# Side-chain replacements in a minibinder for a molybdopterin synthase sulfur carrier subunit

The target is the sulfur carrier subunit of molybdopterin synthase from Chloroflexota.

Target sequence: MNLTVKLFATLKDKAQANQLVLELEQQLPTVQDLLSQIVVQNPSLASSMKSILVAVNHEFAFSEQILGPNDDIAIFPPVSGG

The binder is a helical miniprotein of 78 residues.

Starting sequence: MDEEFERQLRRLEELRARLLAIGSERSREIAGDVLELIELMEEMYREGYAELAKLAFRRYYERFRELERREAEARARQ

Modelled complex:
Amino acid sequence: MNLTVKLFATLKDKAQANQLVLELEQQLPTVQDLLSQIVVQNPSLASSMKSILVAVNHEFAFSEQILGPNDDIAIFPPVSGG
Amino acid sequence: MDEEFERQLRRLEELRARLLAIGSERSREIAGDVLELIELMEEMYREGYAELAKLAFRRYYERFRELERREAEARARQ
């Protein structure tokens, strides 16, 4: 499943990109699966993942939430360093 | 820009100004964290995530207010 993730604030600087395109091998990938793949492809983001905020379709999401191929996905950095 | 969001940003700017006025190294660090929140909220709002920006304010504002009060008390003891 191919997903596009919008990056906000300092995440853009760390990744040197405004968004990420990721391919997940799971048929029913979760938010946790997405975050794991983000770190694999973008090690510079690893330190941000502990307290990252994830939005799916304009609502804050939880780690077990299942993602669809047309979901609007954004991640936001922790404030205060986590 | 809606009135609640503008009020939230104003509250953060005022908090940041009070933190800078304390003048300690720690209060300056906290002021920088408040600025990061302001900038994040503004970007979220601009990109169509207005309601999430307001939730971010509610998540962090009282924690920063408590940190400000602790720093003001510590400064007064010096």
């Amino acid at each position: 499943m191919n997903l596009t993730v919008k990056l906000f604030a300092t995440l853009k600087d760390k990744a040197q990109a405004n968004q990420l395109v990721l391919e997940l091998e799971q048929q029913l990938p979760t938010v946790q699966d997405l975050l794991s793949q983000i770190v694999v492809q973008n090690p510079s983001l690893a330190s941000s993942m502990k307290s990252i905020l994830v939005a799916v379709n304009h609502e804050f999401a939880f780690s077990e939430q299942i993602l669809g191929p047309n979901d609007d996905i954004a991640i936001f950095p922790p404030v205060s360093g986590g | 820009m809606d009135e609640e969001f503008e009020r939230q940003l104003r509250r953060l700017e005022e908090l940041r100004a009070r933190l800078l006025a304390i003048g300690s190294e720690r209060s300056r660090e906290i002021a920088g964290d408040v600025l990061e929140l302001i900038e994040l909220m503004e970007e979220m709002y601009r990109e169509g995530y207005a309601e999430l920006a307001k939730l971010a304010f509610r998540r962090y504002y009282e924690r920063f207010r408590e940190l400000e009060r602790r720093e003001a008390e510590a400064r007064a003891r010096q």

The site on the target includes a nonpolar surface formed by Phe8, Phe60 and Phe76, along with the polar side chains of Lys6, Lys12, His58, Glu59 and Asp72. It continues along the C-terminal tail, from Val79 to Gly82. The binder meets it with helix 2, helix 3 and the loop between them.

All structures and changes in binding described here are predictions, and none comes from a measurement. Each candidate carries one replacement and is compared with the parent sequence, the best design up to that point.

## 1. D33N

D33N, in helix 2, scores level with the parent sequence and is not kept. Binder Asp33 rests against target Ser80, and the neutral asparagine holds that contact while adding a hydrogen bond to the serine's backbone. Binder Glu36 also forms hydrogen bonds with Ser80. These bonds may do little more than replace bonds to water.

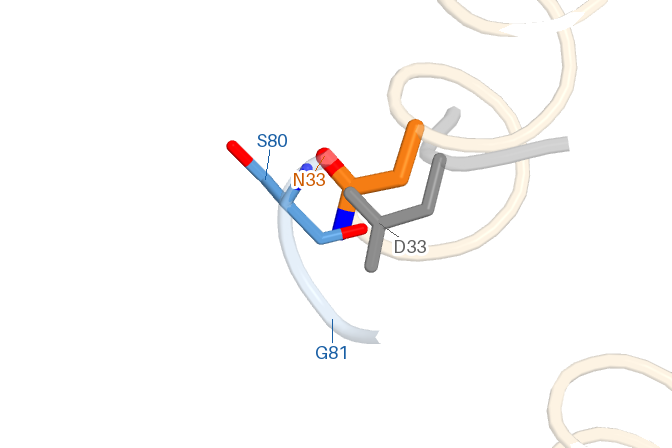
D33N beside target Ser80 and Gly81, with the old side chain in gray, the new one in orange and target residues in blue. Dashes in these pictures mark polar contacts in a single prediction; the text counts only contacts that most of the models share.

## 2. R59E

Reversing a charge in helix 3 with R59E leaves predicted affinity about the same, so the parent sequence stands. Binder Arg59 only grazes target Leu53, and the glutamate has no lasting contact with the target. Charge appears to matter little at this marginal position.

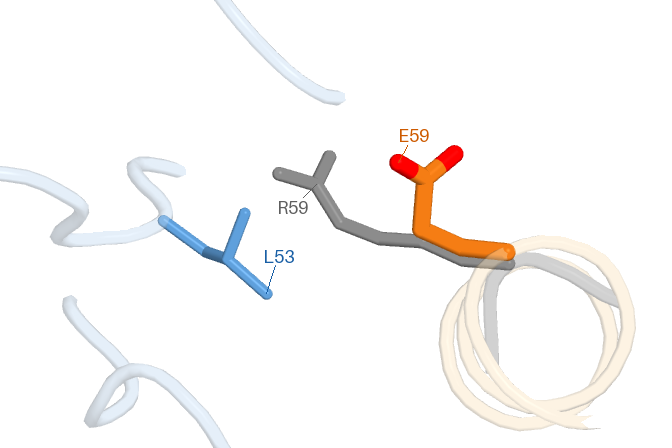
R59E with target Leu53.

## 3. M44I

The helix 2 replacement M44I is expected to reduce affinity and is dropped. Binder Met44 lies against target Phe76, whereas isoleucine meets target Phe8 instead. Binder Leu52 also loses touch with target His58 and Glu59. Both side chains are nonpolar, so shape is the likely cause: the shorter, β-branched isoleucine may not fit where a flexible methionine does.

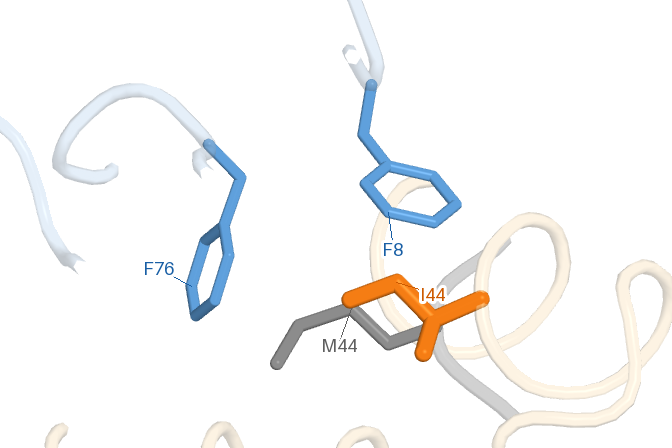
M44I with target Phe8 and Phe76.

## 4. L52F

With L52F in helix 3, the candidate scores about even with the parent sequence, and leucine stays. Binder Leu52 touches target His58, Glu59, Phe60 and Phe76, and the larger ring trades His58 for Ala55. Elsewhere, binder Glu36 reaches target Val79 and Ser80, while binder Leu40 parts from target Phe76. The interface seems to make room for the ring without net benefit.

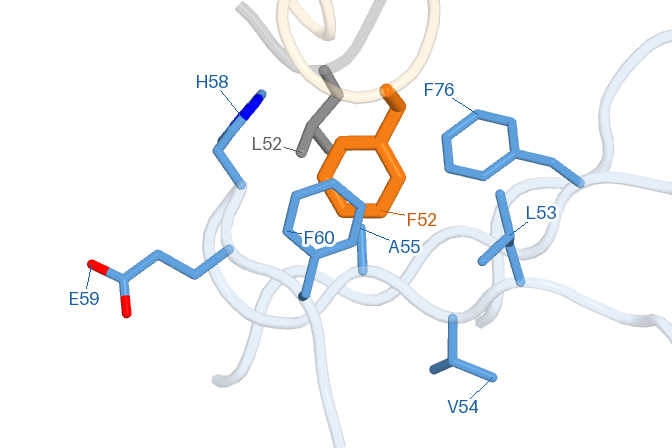
L52F among target residues including Ala55, His58, Glu59, Phe60 and Phe76.

## 5. L40Q

L40Q, in helix 2, scores below the parent sequence and is set aside. Binder Leu40 sits against target Phe76. Glutamine gives up that contact to lie against target Pro77 and hydrogen-bond to its backbone. The new bond probably fails to repay the loss of a nonpolar contact and the cost of stripping water from an amide.

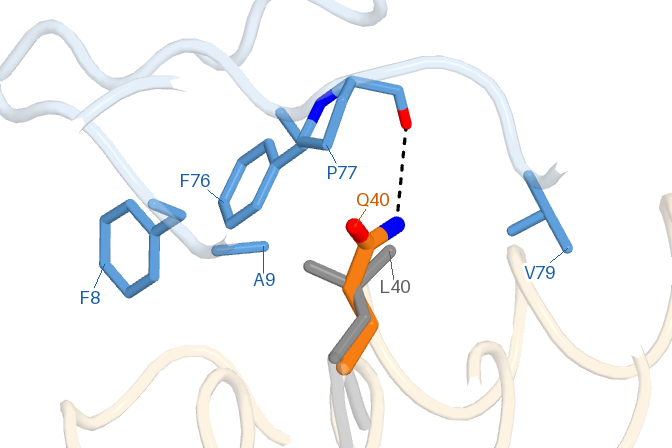
L40Q with target Phe8, Ala9, Phe76, Pro77 and Val79.

## 6. F64R

No clear change in affinity is predicted for F64R in helix 3, and it is not carried forward. Binder Phe64 leans on target Val79, while arginine finds no stable partner. Binder Tyr60 also loses its nonpolar contact with Val79. That these losses are tolerated suggests that the ring at position 64 contributes little.

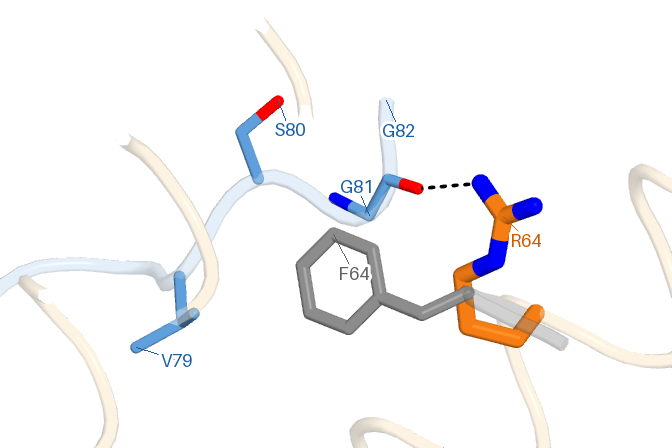
F64R beside the target tail, Val79 to Gly82.

## 7. F64W

A larger aromatic group at the same position, F64W, scores on a par with the parent sequence, which is retained. Tryptophan contacts target Val79 just as phenylalanine does. Its extra surface picks up no further partner, consistent with the unchanged outcome.

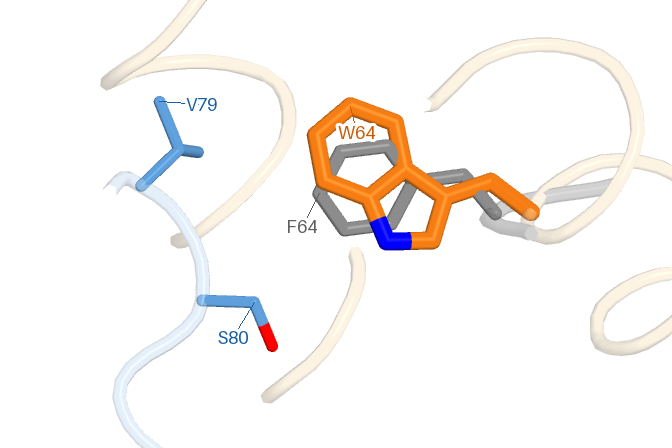
F64W with target Val79 and Ser80.

## 8. E43D

Shortening an acidic side chain in helix 2 with E43D makes little difference to predicted affinity, so glutamate remains. Binder Glu43 touches target Phe8, hydrogen-bonds to the backbone of Ala9 and forms a salt bridge with Lys12. Aspartate loses the Phe8 contact but preserves the polar interactions, which may be what matters here. Smaller shifts seem to balance out: binder Glu36 bonds to target Ser80 and binder Glu47 meets target Lys6, while binder Leu52 leaves target His58 and Glu59.

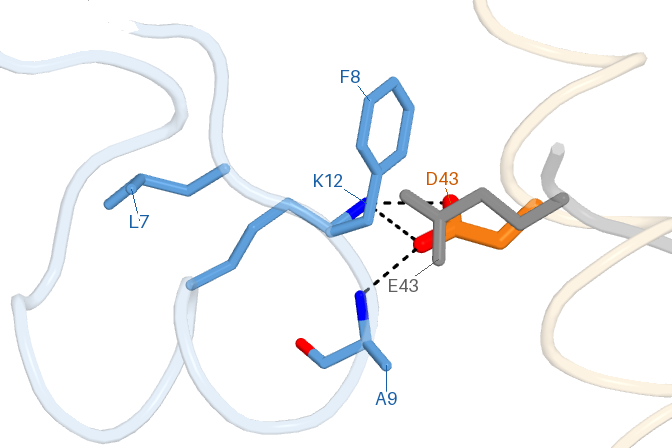
E43D with target Leu7, Phe8, Ala9 and Lys12.

## 9. E47L

E47L, at the end of helix 2, is expected to reduce affinity and is not adopted. Both glutamate and leucine rest on target Phe8, so the contacts do not explain the result. One possibility is that the negative charge is useful near the target's Lys6 and Lys12.

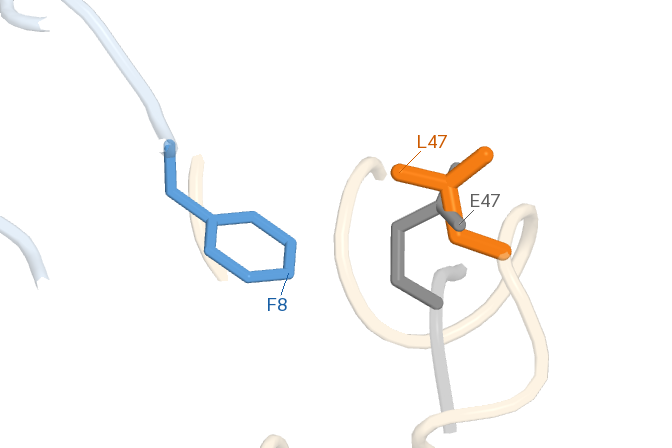
E47L with target Phe8.

## 10. E36Q

The candidate carrying E36Q in helix 2 scores much like the parent sequence and does not displace it. Acid and amide alike only brush target Ser80. A hydrogen bond appears between binder Arg26 and the backbone of target Gly82, with no evident benefit.

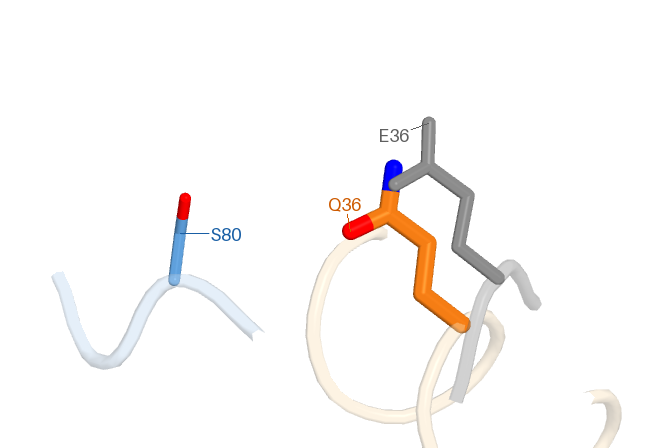
E36Q with target Ser80.

## 11. M44H

M44H scores far below the parent sequence and is discarded. Binder Met44 contacts target Phe76 from helix 2, but the histidine variant cannot be placed on the target with confidence, so its contacts are unknown. A rigid, polar ring plausibly suits this aromatic surface poorly. Together with M44I, the result suggests that the position needs both nonpolar character and flexible reach.

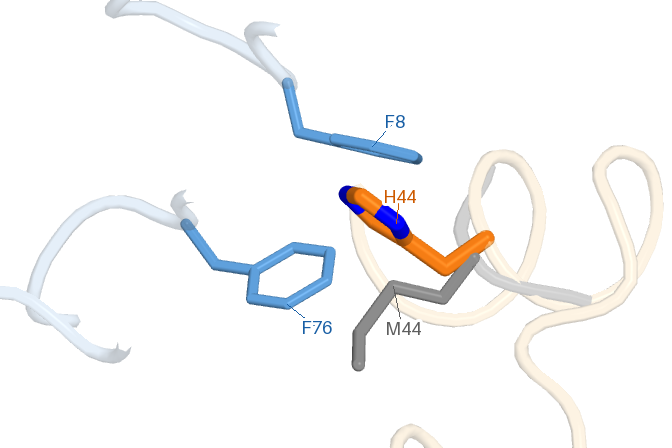
M44H, with the variant laid onto the earlier design's pose, beside target Phe8 and Phe76.

## 12. M41V

M41V, in helix 2, scores above the parent sequence and is carried forward. Neither methionine nor valine makes a persistent contact with the target, so the interface offers no direct explanation. The smaller side chain might alter how the binder's own helices settle together.

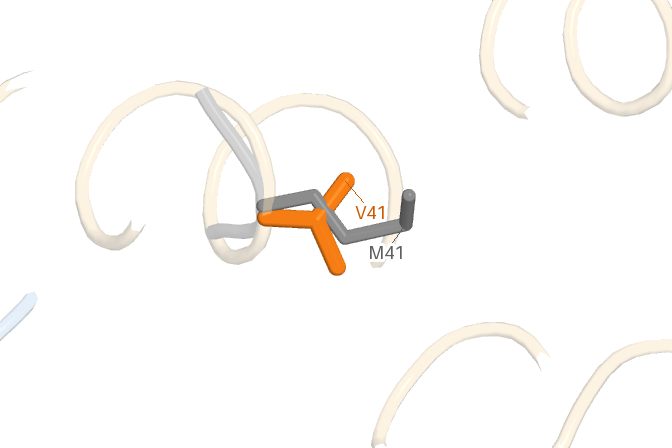
M41V, with no target residue close enough to be drawn.

## 13. A56V

Added to M41V, the helix 3 replacement A56V is expected to enhance affinity, and it joins the parent sequence. Binder Ala56 has no regular contact with the target, whereas valine reaches target Phe60. Binder Leu67 also comes to rest against target Gly82. The added methyl groups probably fill space beside the target's aromatic surface.

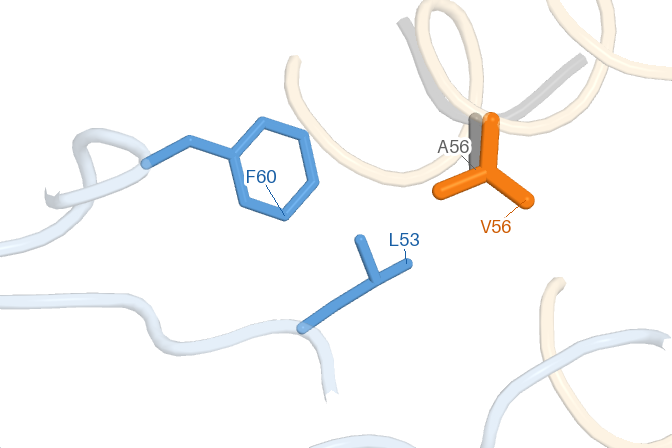
A56V with target Leu53 and Phe60.

## 14. F64L

F64L scores about the same as the updated parent sequence and is not kept. In that parent, binder Phe64 contacts target Val79 and Gly81, while leucine only skims Ser80. Contacts also lapse between binder Leu52 and target Glu59, and between binder Leu67 and target Gly82. With arginine, tryptophan and leucine all tolerated, position 64 appears permissive.

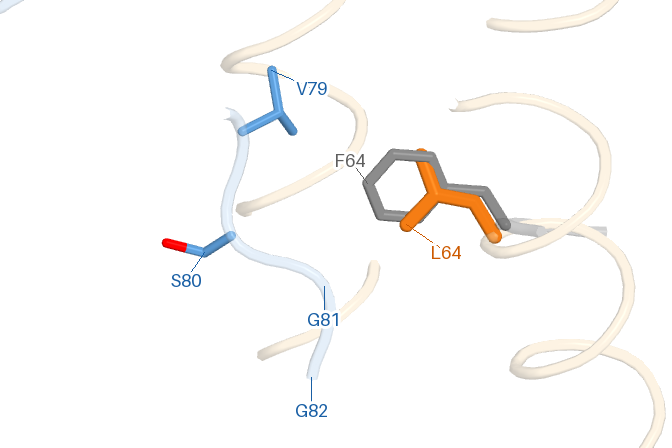
F64L with target Val79, Ser80, Gly81 and Gly82.

## 15. R59I

Predicted affinity holds roughly steady with R59I, and the parent sequence keeps its arginine. Binder Arg59 lightly touches target Leu53 and Phe60, but isoleucine engages neither, so its nonpolar surface seems to go unused. Binder Tyr60 gains a hydrogen bond to the backbone of target Val79, a bond also present in the starting design, and binder Leu67 loses contact with target Gly82.

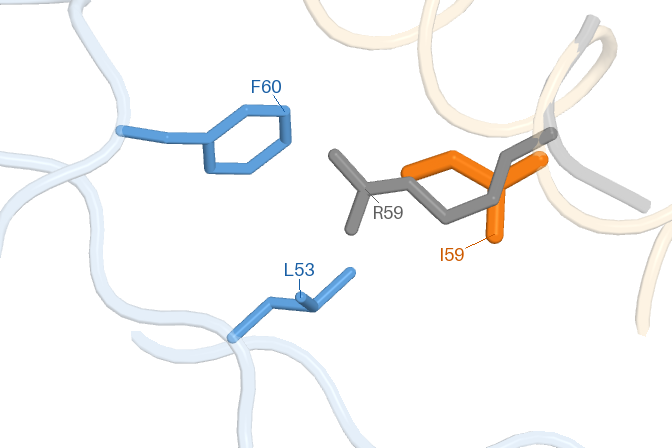
R59I with target Leu53 and Phe60.

## 16. Y49F

Removing a hydroxyl from the loop between helices 2 and 3 with Y49F gives a candidate that scores above the parent sequence and takes its place. Binder Tyr49 lies against target Phe8, His58 and Ala74 and hydrogen-bonds to Asp72. Phenylalanine keeps only Phe8 of these partners and adds target Lys6.

The change spreads across the interface. Binder Glu36 now touches target Val79 and hydrogen-bonds to the backbone and side chain of Ser80, while binder Leu40, Glu47 and Leu52 lose contact with target Phe76, Phe8 and His58, respectively. Release from Asp72 may let the binder settle into a more favorable position, although no single contact can be credited.

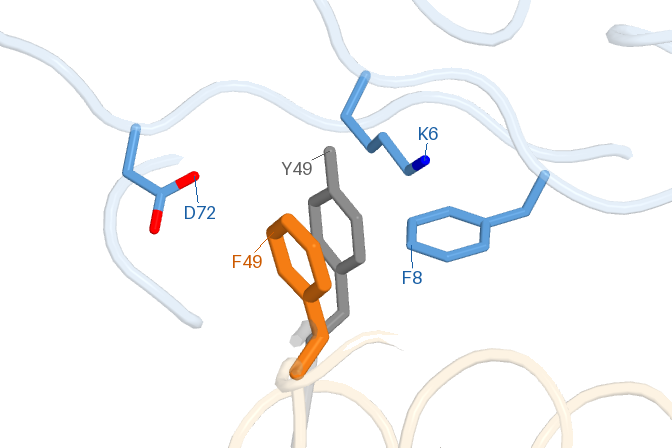
Y49F, with the old binder laid onto the new pose, beside target Lys6, Phe8 and Asp72.

## 17. M1P

At the binder's N-terminus, M1P leaves predicted affinity essentially unchanged and is not taken up. Neither residue has a sustained contact with the target, which fits a position outside the interface.

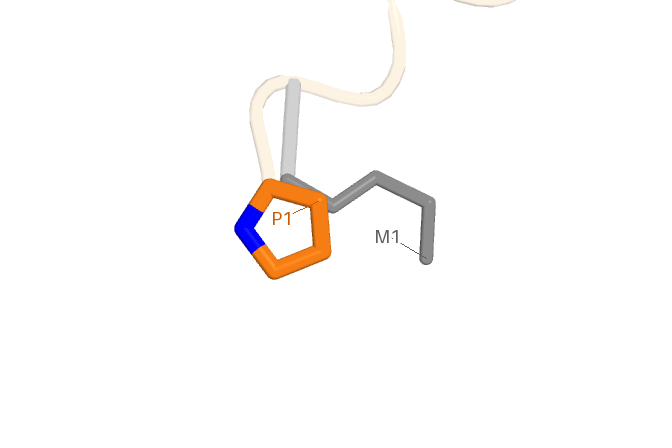
M1P, with no target residue near enough to appear.

## 18. Y60F

Y60F, in helix 3, is expected to reduce affinity greatly, so tyrosine stays. Binder Tyr60 contacts target Val79 and Gly82 and hydrogen-bonds to the Val79 backbone. Phenylalanine keeps the nonpolar contacts and adds target Leu53, but it cannot form the bond. Binder Glu36 also loses its hold on target Val79 and Ser80, while binder Leu40 regains target Phe76.

The hydroxyl probably helps hold the target's tail where Glu36 can reach it. Comparison with Y49F shows that the same chemical change can have opposite predicted effects in different surroundings.

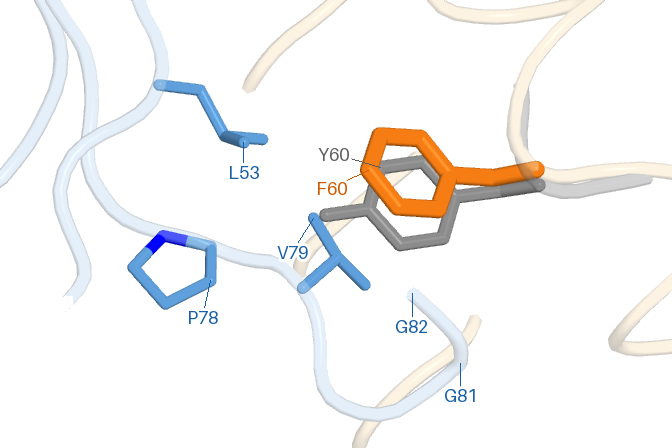
Y60F with target Leu53, Pro78, Val79, Gly81 and Gly82.

## The resulting design

The best design combines M41V, A56V and Y49F. It scores far above the starting sequence, and its interface is predicted with confidence.

Final sequence: MDEEFERQLRRLEELRARLLAIGSERSREIAGDVLELIELVEEMYREGFAELAKLVFRRYYERFRELERREAEARARQ

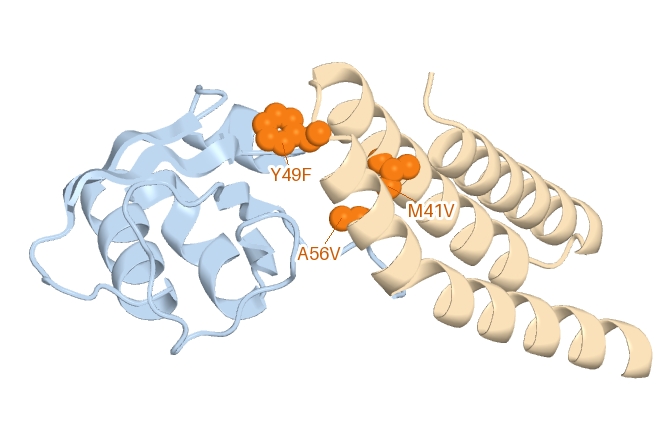
The whole final complex, with the target in pale blue, the binder in pale orange and the side chains that differ from the start as orange spheres.

## What this target wants from a binder

The predictions favor well-fitted nonpolar side chains over the target's Phe8, Phe60 and Phe76. In the final model, binder Met44 and Leu52 cover Phe8 and Phe76, binder Phe49 meets Phe8, and binder Leu55 meets Phe60. Binder Val56, first seen against Phe60, now lies against Phe76. Flexible methionine is preferred at position 44, phenylalanine over tyrosine at 49, and valine over alanine at 56. Valine is also favored at 41, apparently indirectly.

Around this core, the predictions favor particular polar groups. The clearest is the hydroxyl of binder Tyr60, which bonds to the backbone of the target's tail, with binder Glu36 and Leu37 also contacting that stretch. Acidic residues at binder positions 43 and 47 complement the target's lysines: in the final model Glu43 pairs with Lys12, and Glu47 with Lys6 and Lys12. Aspartate serves about as well at 43.

The replacements to avoid, on these predictions, are histidine or isoleucine at binder position 44, phenylalanine at 60, glutamine at 40 and leucine at 47. Those tried at positions 1, 33, 36, 52, 59 and 64 make little difference, and an added hydrogen bond or a larger side chain does not by itself raise predicted affinity.